An antibody Fv against a DUF6434 domain

The surface this antibody covers, on a DUF6434 domain-containing protein from Pseudomonadota, has two main parts: a loop near the N-terminus, and a helical stretch near the C-terminus that mixes charged and nonpolar side chains. All structures and binding effects described here are computed, and none is measured.

Target sequence: MAFDWHSDPLTRGTPVTPSYKNTQNVRRFMREQCGPTFKFNRPFMAWILNGVPKTMGDVVDEWQRREVTLP

Starting binder: VH: QVQLQQSRAELARPGASVKMSCKASGYIFAGSNLQWVKQRPGQALEWIGYIYPVNGKTKNNQKFKDKATLTADKSSSTAYMQLSSLTSDDSAVYYCAREYSSRMYWGQGTTLTVSS VL: DIVLTQSPAILSVTPGDSVSLSCRASQSVRYDLHWYQQRSHESPRLLITYMKLRASGIPSRFSGNGSGTDFTLNINSVETEDFGMYFCQQSGYTPWTFGGGTKLEIK

Folding the sequences together gives this model.
Amino acid sequence: MAFDWHSDPLTRGTPVTPSYKNTQNVRRFMREQCGPTFKFNRPFMAWILNGVPKTMGDVVDEWQRREVTLP
Amino acid sequence: QVQLQQSRAELARPGASVKMSCKASGYIFAGSNLQWVKQRPGQALEWIGYIYPVNGKTKNNQKFKDKATLTADKSSSTAYMQLSSLTSDDSAVYYCAREYSSRMYWGQGTTLTVSS
Amino acid sequence: DIVLTQSPAILSVTPGDSVSLSCRASQSVRYDLHWYQQRSHESPRLLITYMKLRASGIPSRFSGNGSGTDFTLNINSVETEDFGMYFCQQSGYTPWTFGGGTKLEIK
Repeated sequence: MAFDWHSDPLTRGTPVTPSYKNTQNVRRFMREQCGPTFKFNRPFMAWILNGVPKTMGDVVDEWQRREVTLP
Repeated sequence: QVQLQQSRAELARPGASVKMSCKASGYIFAGSNLQWVKQRPGQALEWIGYIYPVNGKTKNNQKFKDKATLTADKSSSTAYMQLSSLTSDDSAVYYCAREYSSRMYWGQGTTLTVSS
Repeated sequence: DIVLTQSPAILSVTPGDSVSLSCRASQSVRYDLHWYQQRSHESPRLLITYMKLRASGIPSRFSGNGSGTDFTLNINSVETEDFGMYFCQQSGYTPWTFGGGTKLEIK
């Protein structure tokens, strides 16, 4: 069965595939990993689908890196 | 390049406390979780917990909640682990480690010996 | 806590042999299974992350596969530098847990 981005459990190992969708399930995961102030933005969403991140763990790690390097 | 330099070996008596360090270089320390892991001789590794240095948030293995206290000093890029109420079971090598972008970077380990 | 059971405990082989090491999880960890090598008196060295992704600098003779609960590390044509301990680790759930290891030793 295809992975359901709306309801399937997410972990750091969840592959980022072309089927990725920016769902409430994903937002919940990101808040759990990165804290309650996590909020998607357009540049970050575009980056998720640009072929660089391989797993949701890569996504979490990049958000955390950006969080401390943004002006 | 990423490096995690751990403090020197410790010798302690039962009931005492020790505080060991893990100094990071080659990456932005504040923006990455730092893990702590215990390995007793001939035994499997055990995860102690992590700290996120930007805000000091920690997550600890429940097994170690009353044993290990994790802190960080962003200005020196150094994480600390304090072990309290030491017993011989605390004799082990302790590692700090950082996961980033599907890579894992390990310190060289700090050996703690607890003897009466 | 998720228990990782490794088998066999000891593998005795000759250089050039190909081997498979098993790790079984007590419940699904999905893709979040990693393989490490540890030589005596050294820090762990990551070989395979997230089930099948080879870590940077790891020779292609190492590969991983599996499904949520059953995972395999393959070493194709063992070299003398490969002898030592191998253990699996899961990161899908806290606490992270580690397998008891498989010792790869020369026959």

Binder residues are marked HC (heavy chain) or LC (light chain), and unmarked residues belong to the target. Numbering runs sequentially along each chain rather than following an antibody scheme. At the outset, the LC lies along the loop from P9 to P15, while the HC covers the stretch from D58 to V68 and also reaches R12. Each step makes one change to the parent, the best design so far.

Step 1. The modeled complex suggests that HC V54I, in CDR-H2, leaves binding about where it is in the parent. Valine rests against V68, and isoleucine does the same. Both are branched and nonpolar, and the extra carbon finds no new partner. The parent keeps valine.

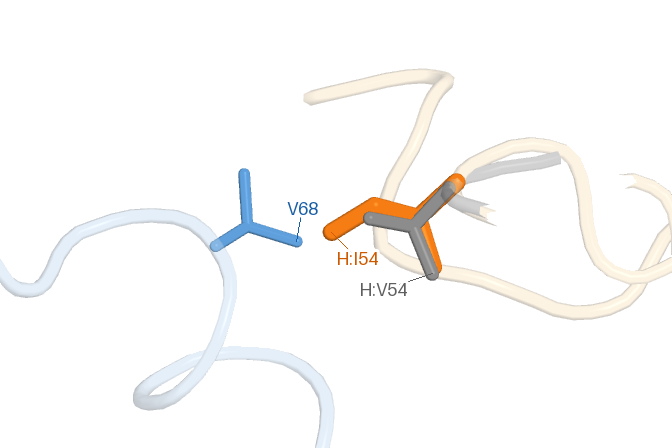
HC V54I beside target V68, with the old side chain gray, the new one orange and the target's residues blue. These views use one predicted model apiece and draw its polar contacts as dashes; a bond that most other predictions lack is treated as absent in the text.

Step 2. The HC E99W variant, changed in CDR-H3, is predicted to be less able to bind the target. The parent's glutamate forms a salt bridge with R12. Tryptophan is bulky and uncharged, so it cannot replace that pairing, a likely reason for the decline. The variant cannot be placed reliably on the target, which leaves its contacts unknown. Glutamate stays.

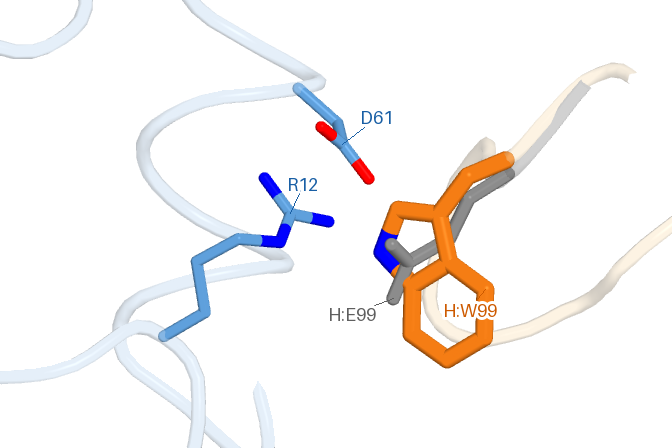
HC E99W laid onto the parent's pose, with target R12 and D61.

Step 3. Predicted binding strength for HC G31E, in CDR-H1, is lower than for the parent. Glycine only grazes Q64, R65 and V68. A glutamate might seem a natural partner for R65, but the model settles on no dependable binding arrangement. There may be too little room for a side chain here, and the change is dropped.

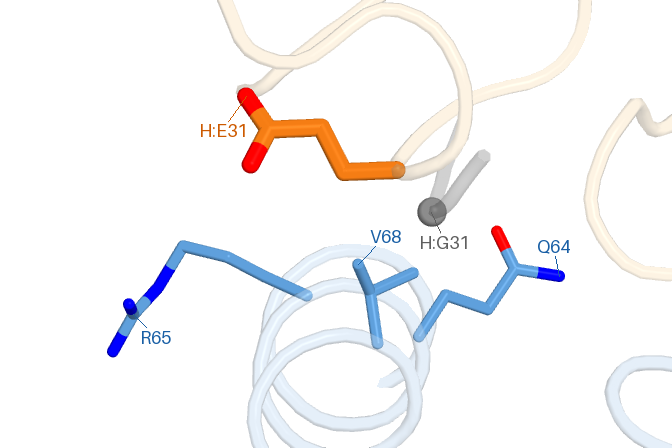
HC G31E near target Q64, R65 and V68.

Step 4. The modeled complex suggests that HC S102R, in CDR-H3, greatly tightens binding. Serine hydrogen-bonds to D58 through both its backbone and its side chain. Arginine instead forms a salt bridge with D58 and lies against both that residue and K54. Pairing opposite charges while covering more surface probably accounts for the gain. This variant becomes the parent.

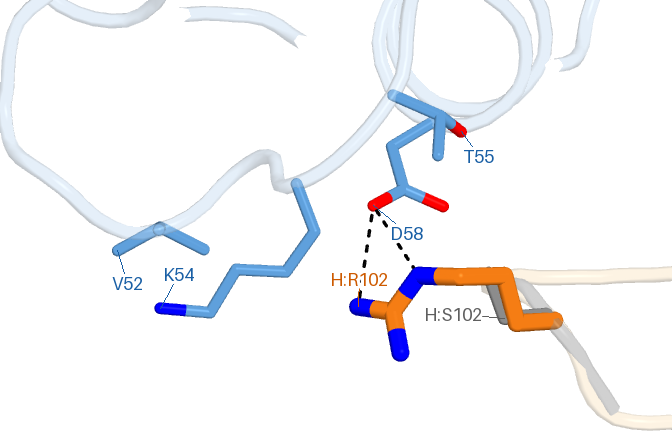
HC S102R among target V52, K54, T55 and D58.

Step 5. The LC Y31G variant, changed in CDR-L1, is expected to be far less able to bind. Tyrosine lies across G13, T14 and P15, while glycine keeps no lasting contact with the target. An aromatic ring suits the exposed backbone and proline of such a loop, and removing it presumably leaves that patch uncovered. Tyrosine is retained.

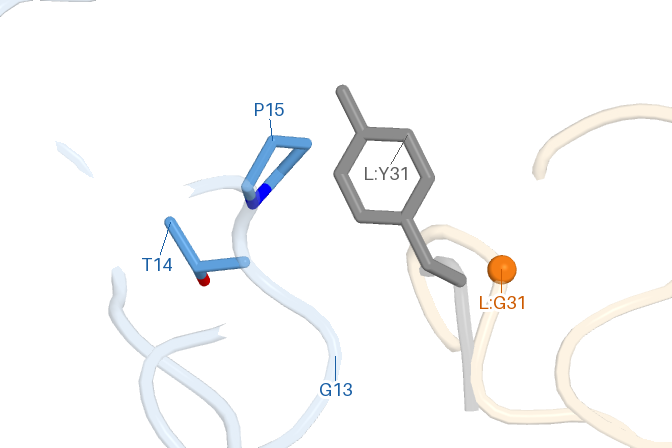
LC Y31G beside target G13, T14 and P15.

Step 6. Computed binding strength for HC Y52R, in CDR-H2, is higher than for the parent. Tyrosine sits against Q64 and E67, hydrogen-bonding to the backbone of the former and to the latter's side chain. Arginine gives these up and hydrogen-bonds to the backbone of Q33 and C34. They lie at the end of a helix, where free carbonyl groups may welcome a long, positively charged donor. The change is carried forward, joining HC S102R.

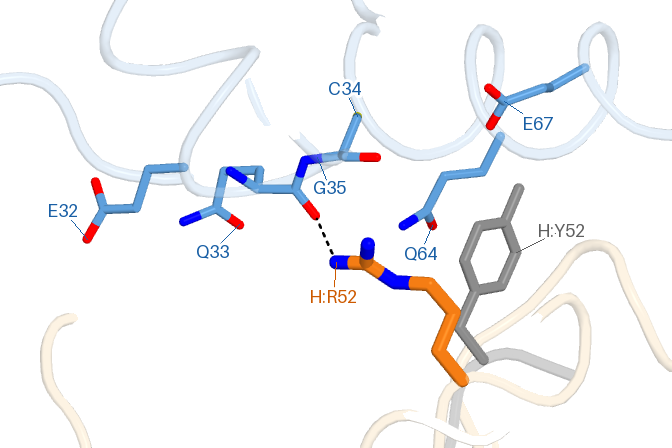
HC Y52R with target Q33, C34, Q64 and E67.

Step 7. Modeling suggests that LC M51I, in CDR-L2, makes little difference to binding. Neither methionine nor isoleucine maintains contact with the target. The neighboring LC Y50 loses its hydrogen bond to R12 in this variant, apparently at little cost. The parent stands.

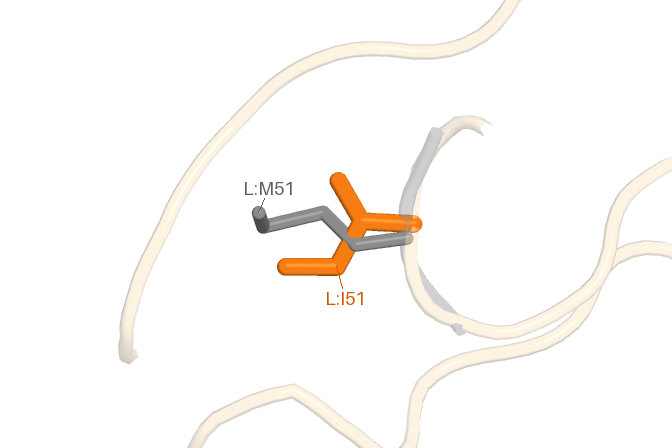
LC M51I, with no target residue close enough to be drawn.

Step 8. The LC Y31V variant is predicted to bind less well than the parent. Tyrosine covers G13 and P15, whereas valine reaches only G13, and LC R30 also loses its contact with P9. The decline is smaller than with glycine in step 5, consistent with a position that rewards coverage of the loop, which valine only partly supplies. Tyrosine again stays.

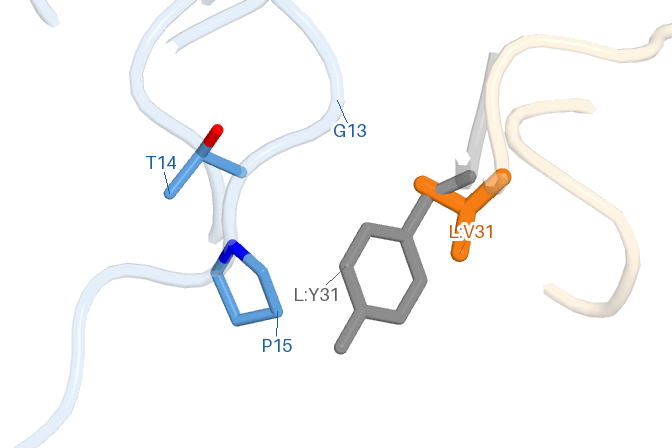
LC Y31V next to target G13, T14 and P15.

Step 9. Predicted binding strength for LC Y93F, in CDR-L3, is about level with the parent's. Neither ring engages the target consistently, so the hydroxyl that is removed seems to have no role at the interface. The change is not kept.

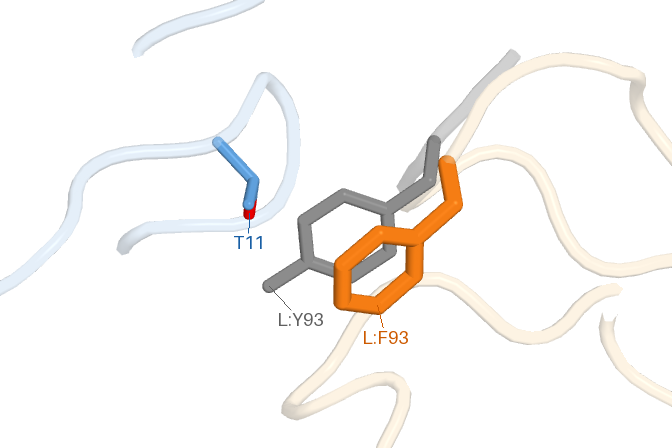
LC Y93F near target T11.

Step 10. The modeled complex suggests that HC Y100H, in CDR-H3, leaves binding essentially unchanged. Tyrosine leans on D61 and R65, and the smaller histidine ring keeps only D61. The contact with R65 therefore appears to contribute little. With nothing gained, the parent keeps tyrosine.

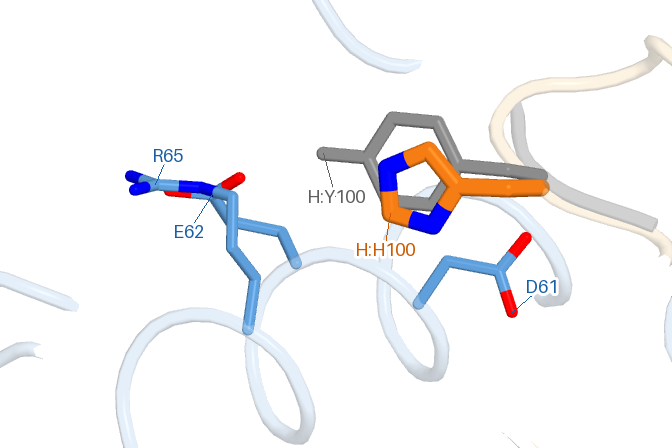
HC Y100H with target D61, E62 and R65.

Step 11. The LC Y50D variant, changed in CDR-L2, is expected to be much less able to bind. Tyrosine hydrogen-bonds to R12 and fits against R12, G13 and T55. Aspartate touches only T55, forming no salt bridge with R12 despite its charge, and LC R30 slips away from P9. Since the hydrogen bond disappears harmlessly in step 7, the ring's close fit is probably the greater loss. The change is discarded.

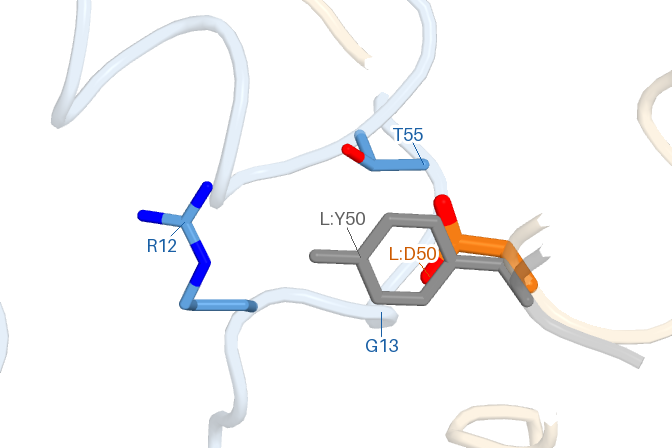
LC Y50D beside target R12, G13 and T55.

Step 12. Computed binding strength for HC S101Y, in CDR-H3, is higher than for the parent. Serine offers only a backbone hydrogen bond to D61. Tyrosine preserves it, settles against W47, D58, D61 and E62, and hydrogen-bonds to E62. Elsewhere, HC A30 comes into contact with V68. The ring seems to fill space that serine leaves empty, with its hydroxyl suited to the acidic surroundings. This variant is the new parent.

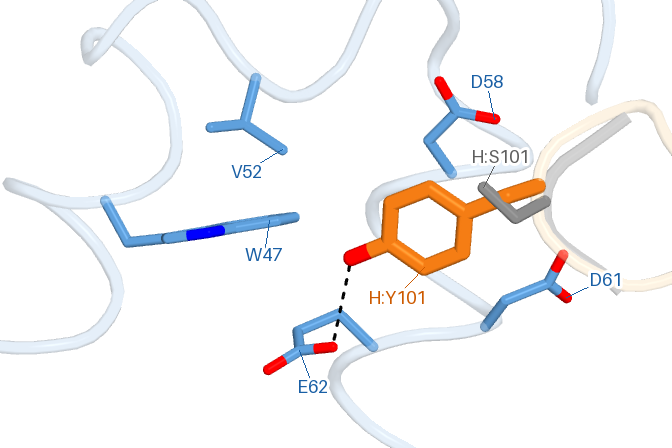
HC S101Y among target W47, D58, D61 and E62.

Step 13. Modeling suggests that LC R30L, in CDR-L1, neither tightens nor loosens binding appreciably. Arginine and leucine both rest on P9, which implies that this contact depends on hydrocarbon surface more than on charge. The variant also loses the contact between HC I28 and T69, with no evident penalty. Arginine remains.

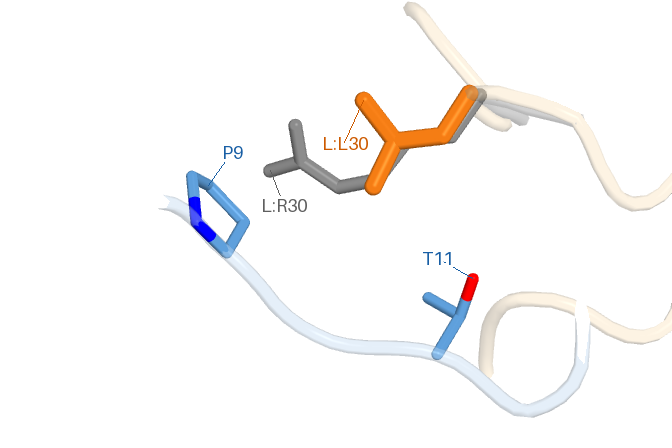
LC R30L near target P9 and T11.

Step 14. The LC D32L variant, changed in CDR-L1, is predicted to be far less able to bind. Aspartate hydrogen-bonds to T11 and to the backbone of G13. Leucine is similar in shape, but its side chain cannot accept hydrogen bonds and would probably leave those polar groups without a partner. No trustworthy placement emerges for the variant, so this explanation rests on the parent's contacts. Aspartate is retained.

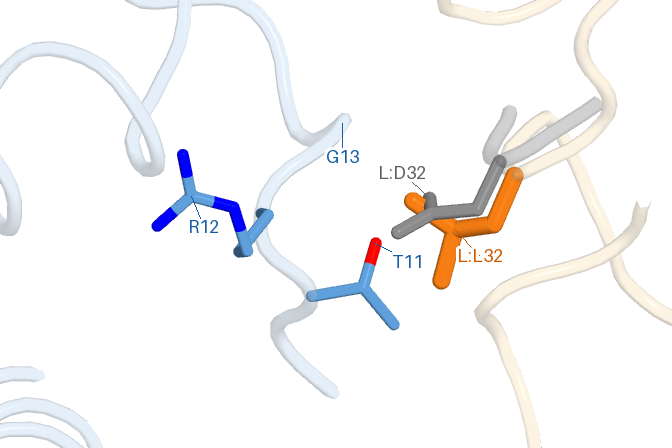
LC D32L laid onto the parent's pose, with target T11, R12 and G13.

Step 15. Predicted binding strength for HC G31V is lower than for the parent. Valine presses against Q64, R65 and V68, which glycine merely brushes, but HC V54 loses its own contact with V68. Together with the glutamate of step 3, this suggests that a side chain here crowds the helix or disturbs the loop, even when it adds contacts. Glycine stays.

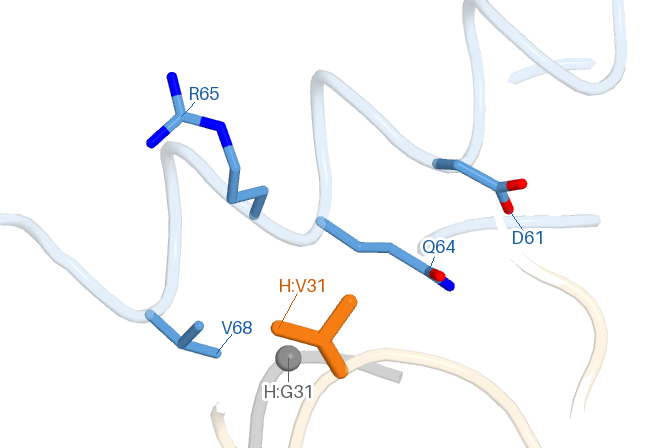
HC G31V against target Q64, R65 and V68.

The best design overall is the one made in step 12, which carries HC Y52R, HC S101Y and HC S102R with the LC unchanged. Its interface is modeled with confidence, and it is predicted to bind far better than the starting design.

Final binder: VH: QVQLQQSRAELARPGASVKMSCKASGYIFAGSNLQWVKQRPGQALEWIGYIRPVNGKTKNNQKFKDKATLTADKSSSTAYMQLSSLTSDDSAVYYCAREYYRRMYWGQGTTLTVSS VL: DIVLTQSPAILSVTPGDSVSLSCRASQSVRYDLHWYQQRSHESPRLLITYMKLRASGIPSRFSGNGSGTDFTLNINSVETEDFGMYFCQQSGYTPWTFGGGTKLEIK

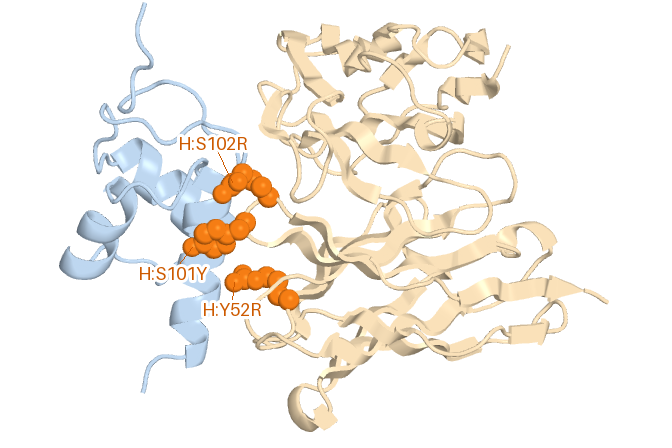
The whole final complex, with the target pale blue, the binder pale orange and the side chains that differ from the start as orange spheres.

On the target's N-terminal loop, the predictions favor aromatic cover combined with well-placed acidic groups. Tyrosines at LC 31 and LC 50 cover P15, G13 and R12, aspartate at LC 32 hydrogen-bonds to T11 and the G13 backbone, and glutamate at HC 99 pairs with R12.

On the helical side, they favor long or large side chains with hydrogen-bond donors: arginine at HC 102 to pair with D58, and tyrosine at HC 101 to reach W47 and E62. Arginine is also preferred at HC 52, near C34, although the final model shows it simply touching that residue, so its backbone hydrogen bonds are less certain. Conservative changes at HC 54, HC 100, LC 51 and LC 93 appear to be tolerated, as does leucine at LC 30.

The predictions argue against shrinking the tyrosines at LC 31 and LC 50, replacing the acids at LC 32 and HC 99 with nonpolar residues, or giving HC 31 a side chain. Adding an acid near a target arginine is not enough in itself, since neither HC G31E nor LC Y50D is predicted to help.